Q: The target is a cyclic nucleotide-binding domain-containing protein from an Ignavibacteria bacterium, possibly just one domain of it.

Target sequence: MKEENNNIQVRSSLWSNIFKAESDEQKILDLLRKFPAFADLKKRELKMIRKIVHVREYLPNEIIFYEGDPGVSMFIIESGKVEISHTFKSGIKQELALLFAGDFMGEFSAIVEGFRTATATALTNTRLLIIFRPDLLELINREPSLGVKILLGFSKIFVEKLRNLNRDYLNLYELLHIEKQIEK

Starting minibinder: SRLRREIEFLLSILEKAAEVMRSGEDPEDLIALLRKFIKFLAAIIKGSPNVSEAFREFVETFEKVRRKSQ

Predicted structure:
């Protein structure tokens, strides 16, 4: 009786932990699917991505990476707030972006070697999904059909970044042109 | 307008790559092509001095894959 009750309690606690772990896994999979390169993956393919994902928590004001660091991974923000910044040689810091849950950063480093072009700082308690380039590239090579889907997705992300830069350039140019016309 | 035409060109390359994928081409060739395309895009966006070299490598790979697909 007592031994069966302890086994039942252990099994009940085990089932509760299993159910919670499955819920936490589903939340991670749902977040991964929000990343544009993974949006159209089958559930099975998304689980392959999940196997190479690391989860890490950061404290407020903790540096995630510095400008100039070798880039080896990308990040997806599960929760919290991240500042992207540049520090000039003068010591003046300029905020470039604020990122929140569902946002991503360092995505170039998932595919291409290079250095971080900005510093990323956790502003609050922040939880990140981390994907390292060597692991992603190994998966791409091992699963070529999946690999094509992933690389096409990254290509779309980078083309969109370029479109946004071009749009910002044209907007600035037009603004400066209007200012010259007004001064006449 | 030059930058706009360049972006439209890049988008057309991506659409062409998607068409090649739908036709059932060798995925390893597409992987090589897309990795060079991403390297080229990264060079542009980051302002790398190697943009011309990255573009040349991409074009060479693109032509190779295109010939295989007919």
């Amino acid at each position: 009786m007592k031994e069966e009750n302890n086994n039942i309690q252990v099994r009940s606690s085990l089932w509760s932990n299993i159910f919670k772990a499955e819920s936490d896994e589903q939340k991670i999979l749902d977040l991964l699917r929000k990343f544009p390169a993974f949006a159209d993956l089958k559930k099975r393919e998304l689980k392959m991505i999940r196997k190479i994902v690391h989860v890490r928590e950061y404290l407020p004001n903790e540096i995630i990476f510095y400008e100039g660091d070798p880039g080896v991974s990308m990040f997806i923000i599960e929760s919290g707030k991240v500042e992207i910044s540049h520090t000039f040689k003068s010591g003046i810091k300029q905020e470039l972006a604020l990122l929140f849950a569902g946002d991503f950063m360092g995505e170039f480093s998932a595919i291409v070697e290079g250095f971080r072009t900005a510093t990323a700082t956790a502003l609050t308690n922040t939880r990140l999904l981390i994907i390292f380039r060597p692991d992603l590239l190994e998966l791409i090579n091992r699963e070529p059909s999946l690999g094509v889907k992933i690389l096409l997705g990254f290509s779309k992300i980078f083309v969109e970044k370029l479109r946004n830069l071009n749009r910002d350039y044209l907007n600035l140019y037009e603004l400066l042109h209007i200012e010259k016309q007004i001064e006449k | 307008s030059r930058l706009r035409r360049e972006i439209e060109f890049l988008l057309s390359i991506l659409e062409k790559a998607a068409e090649v994928m739908r036709s059932g081409e060798d995925p390893e060739d597409l992987i090589a092509l897309l990795r060079k395309f991403i390297k080229f895009l990264a060079a542009i966006i980051k302002g790398s001095p190697n943009v011309s070299e990255a573009f040349r490598e991409f074009v060479e790979t693109f032509e190779k894959v295109r010939r295989k697909s007919q």

A: All structures and binding outcomes here are computed predictions, not measurements.

Q: Binder L11 touches the target's V159, L14 its S155 and K156, and I31 its I140, P144, V148 and L151. How does L11Q, L14Y, I31V compare with the start?

A: It probably underperforms, so the start remains the current lead. Y14 keeps its partners, V31 trades target V148 for G147, and binder M21 gains target K149. Q11 only grazes V159 and R163, so lost nonpolar contact may contribute.

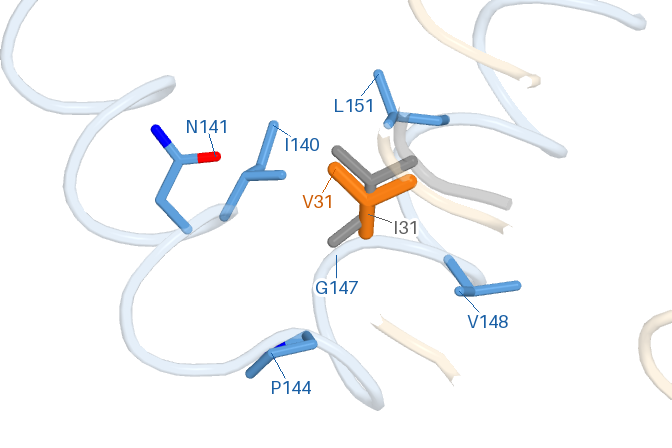
I31V near target I140, P144 and L151, with the old side chain gray, the new orange and target residues blue. Only one of the repeated predictions is pictured each time, with dashes for its possible hydrogen bonds; the text counts only contacts that most of the models share.

Q: Binder I38 sits against target I111, L151, S155 and F158, while K39 brushes V112. What's the verdict on I38V with K39F?

A: Unfavorable: far weaker predicted binding, with no reliable placement on the target. Valine may underfill this largely hydrophobic patch, though the bulky F39 could also interfere.

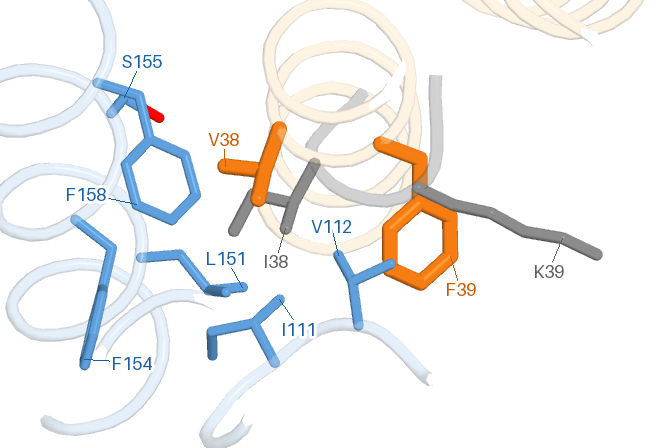
I38V and K39F near target I111, V112 and F158.

Q: Binder L10 grazes target L162, L14 meets S155 and K156, and P27 meets P144. Would L10I, L14W, P27V outcompete the current lead?

A: No, plausibly it would lose badly. Its position is uncertain, so contacts offer no explanation, though tryptophan may be too large here.

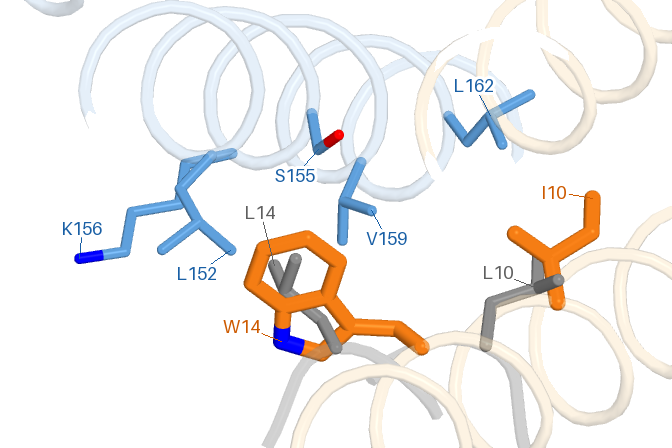
L14W and L10I near target S155, K156 and L162.

Q: Binder I45 contacts target F108, F158, L162 and L165, and K46 lies against F108. Is I45V with K46N worth pursuing?

A: No, it is predicted to bind far worse. V45 loses F158 and L165, while N46 leaves F108 and just skims T117. Both shorter side chains seem to lack the reach for this hydrophobic cluster.

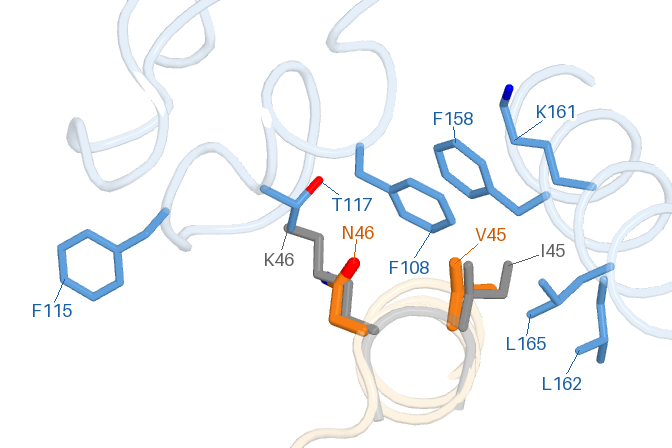
I45V and K46N near target F108, T117, F158 and L165.

Q: Binder L11 meets target V159, L34 meets L151 and L152, and F37 meets S155 and V159. How does L11M, L34M, F37M measure up?

A: It probably falls far short, and no dependable complex emerges. Methionine is nonpolar but flexible, so shape may matter as well as hydrophobicity.

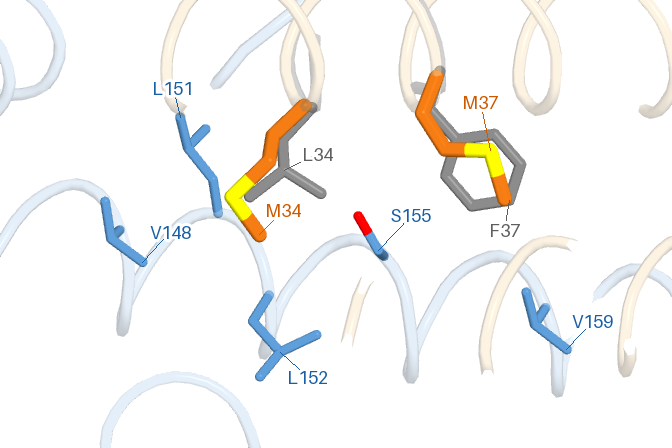
L34M and F37M near target L151, L152 and V159.

Q: Binder I7 rests on target L162 and R163, and I31 on the patch around P144. What's the binding verdict on I7F with I31K?

A: Much weaker binding is predicted, without a trustworthy arrangement. Lysine brings charge to a nonpolar patch, a likely cost, although F7 may share the blame.

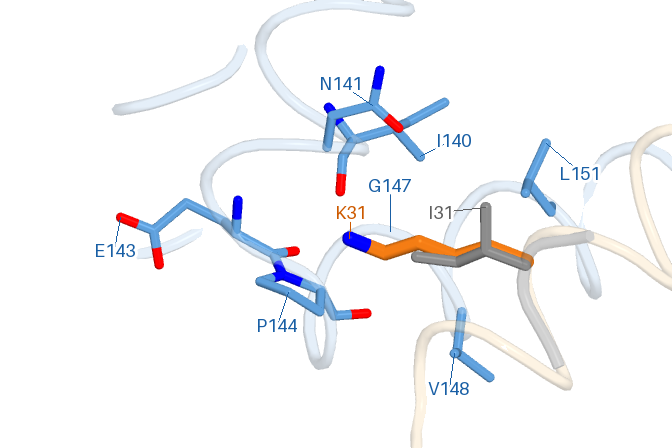
I31K overlaid on the current lead's pose, near target I140, P144 and L151.

Q: Binder L34 covers target L151 and L152, and F37 covers S155 and V159. Would L34R with F37A beat the current lead?

A: No, it is expected to lose heavily, and its docking is unresolved. Arginine beside leucines and the loss of an aromatic ring could each undermine hydrophobic packing.

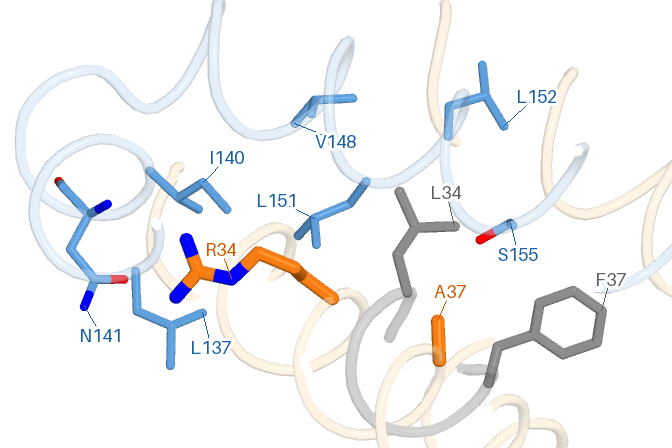
L34R and F37A overlaid on the current lead's pose, near target L151, L152 and S155.

Q: Binder R4 has no lasting contact, L10 skims target L162, and R35 leans on L137 and L151. Does R4E, L10M, R35E merit pursuing?

A: No, predicted binding is worse. E4 reaches target R163 and binder E15 gains L152, but M10 makes no consistent contact and E35 loses L137. Arginine's longer chain may cover those leucines better.

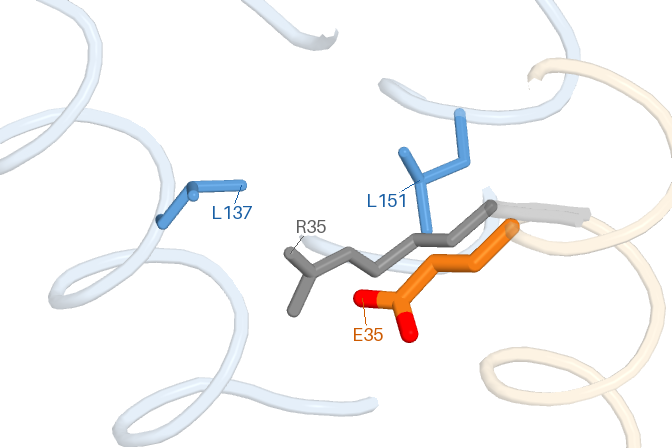
R35E near target L137 and L151.

Q: Binder I7 touches target L162 and R163, L14 touches S155 and K156, and I38 the patch around F158. Evaluate I7M, L14Y, I38L against the current lead.

A: It probably does far worse. L38 adds target F154, but M7 loses R163 and Y14 loses S155. Binder L11, F37 and L41 all leave target V159, suggesting that the new shapes disturb neighboring packing.

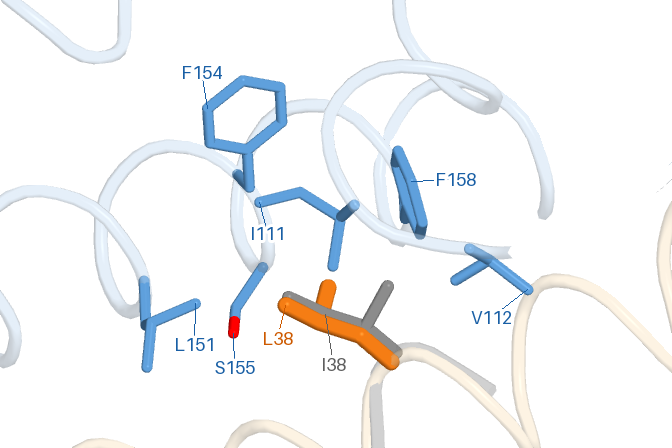
I38L near target I111, F154 and F158.

Q: Binder L14 and I38 share target S155, while L41 lies on F158 and V159. What's the verdict on L14M, I38L, L41K?

A: Strongly unfavorable in the prediction, with no credible binding position. Burying lysine against hydrophobic residues is one possible cause among these replacements.

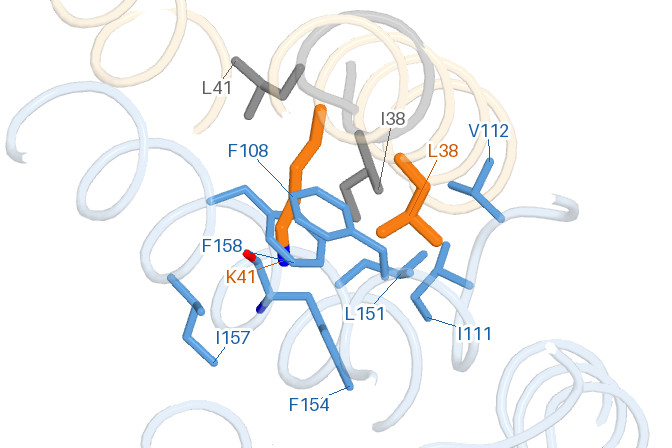
I38L and L41K overlaid on the current lead's pose, near target I111, F154 and F158.

Q: Binder A18 brushes target L152, while I31 and L34 share L151. Would A18T, I31W, L34H outcompete the current lead?

A: No, it would plausibly trail far behind, and its placement is unclear. Tryptophan may crowd the site, and polar histidine may suit the target's leucines poorly.

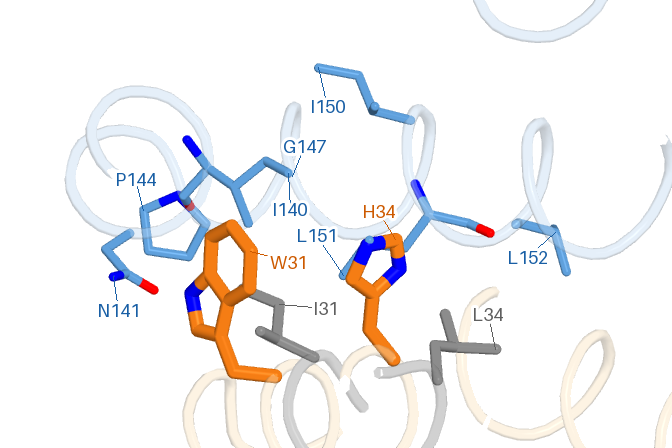
I31W and L34H overlaid on the current lead's pose, near target I140, L151 and L152.

Q: Binder I31 occupies the target's P144 patch, and I45 its cluster around F108 and F158. Is I31G with I45T worth pursuing?

A: No, modelled binding is far worse, with no settled complex. Both replacements remove nonpolar bulk, and glycine may also loosen the binder's second helix.

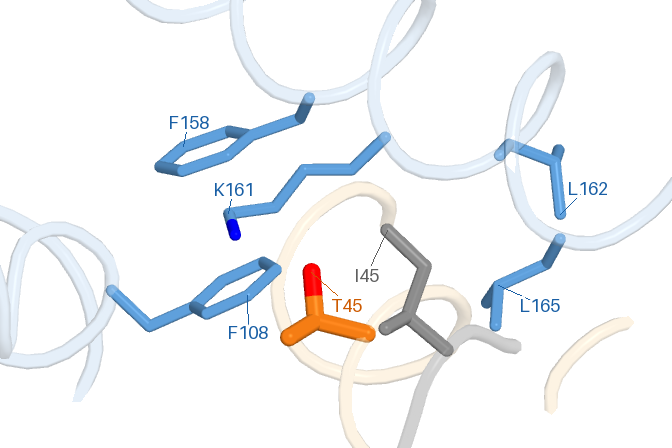
I45T overlaid on the current lead's pose, near target F108, F158 and L162.

Q: Binder L11 contacts target V159, and M21 contacts V148 and L152. How does L11E with M21F compare?

A: It probably outperforms the current lead and takes its place. E11 retains V159 and forms a salt bridge with target R163. F21 keeps V148, leaves L152 and adds S145 and K149. Charge pairing and the ring's broad surface could both help, but neither is tested alone.

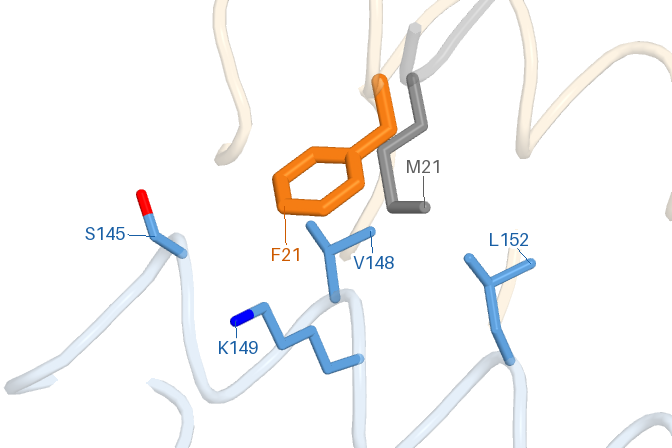
M21F near target S145, V148, K149 and L152.

Q: Binder I7 now meets target L162, R163 and N166, E11 meets V159 and R163, and L30 meets V148. What's the verdict on I7M, E11Q, L30A?

A: Unfavorable: much weaker predicted binding. M7 and A30 keep their partners, but neutral Q11 loses V159 and the salt bridge, a plausible cause. Binder F21 also loses target S145 and K149, and binder E28 leaves P144.

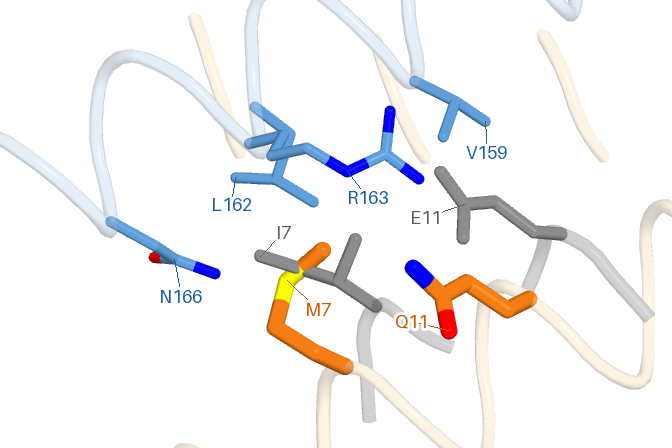
I7M and E11Q near target V159, L162 and R163.

Q: Binder F21 lies on target S145, V148 and K149, and I31 on I140, P144 and L151. Would F21L with I31K beat the current lead?

A: No, it is predicted to lose by a wide margin. L21 touches V148 and L152, while K31 keeps only P144. The binder shifts, bringing its L30 and L34 onto target P144 in place of P27 and E28, perhaps to keep lysine's charge from being buried.

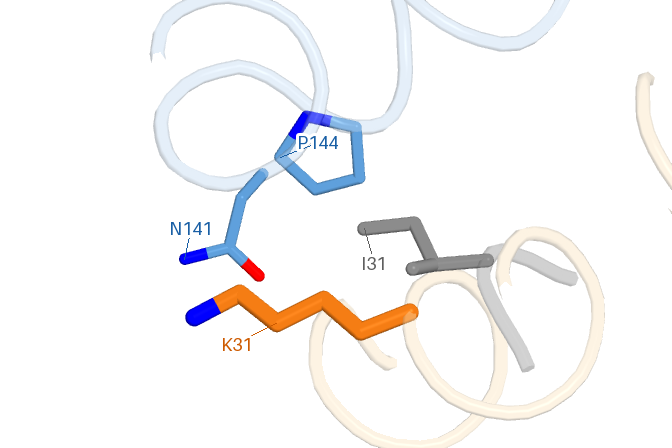
I31K near target N141 and P144, with the old binder overlaid on the new pose.

Q: Binder L3 touches target N166, I31 touches I140, P144 and L151, and A42 touches F108 and V112. Is L3M, I31V, A42V worth pursuing?

A: Yes, it is predicted to bind better and becomes the current lead. M3 keeps N166, V31 adds G147 and V42 adds F158. Binder L34 gains target V148 and L41 gains S155, though F37 loses V159. V42 may fill spare room, but no replacement earns sole credit, and I31V also appeared in a losing variant.

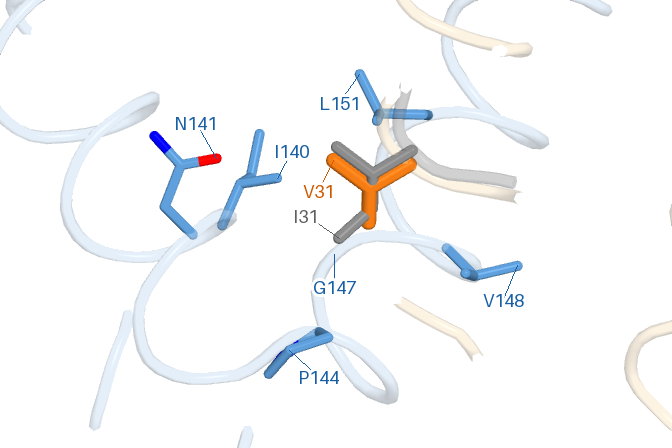
I31V near target I140, P144, G147 and L151.

Q: Binder L14 meets target S155 and K156, and L41 meets S155, F158 and V159. Evaluate L14P with L41A.

A: It probably underperforms severely, with no convincing placement. Proline may disrupt the binder's first helix, while alanine gives up hydrophobic bulk.

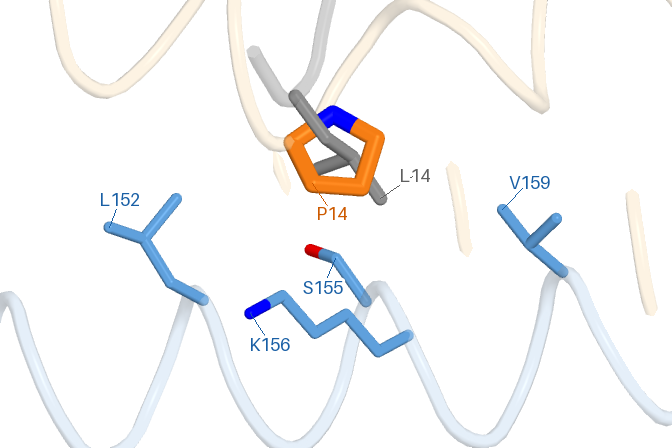
L14P near target L152, S155, K156 and V159.

Q: Which design comes out best?

A: The current lead, carrying L3M, L11E, M21F, I31V and A42V. Its modelled interface is confident, and its predicted binding is far better than the start's.

Final sequence: SRMRREIEFLESILEKAAEVFRSGEDPEDLVALLRKFIKFLVAIIKGSPNVSEAFREFVETFEKVRRKSQ

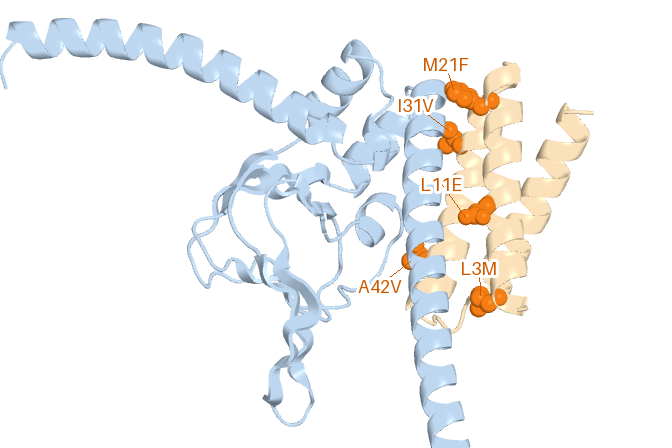
The final complex, with the target pale blue, the binder pale orange and changed side chains as orange spheres.

Q: What does this target want from a binder?

A: The predictions favor a closely fitted hydrophobic face on the binder's second helix. That means valine or isoleucine at 31 by target I140 and P144, L34 on L151 and L152, and I38, L41, V42 and I45 around F158. At the edge, the long binder side chains R35 and K46 cover target L137 and F108.

On the first helix, they favor I7 against target L162, L14 against S155 and K156, an acidic E11 paired with R163, and an aromatic F21 by V148.

They disfavor charge at binder positions 31, 34 and 41, smaller side chains at 37, 38, 41 and 45, and large rings or proline at 14. Every variant combines replacements, so these individual preferences remain inferences.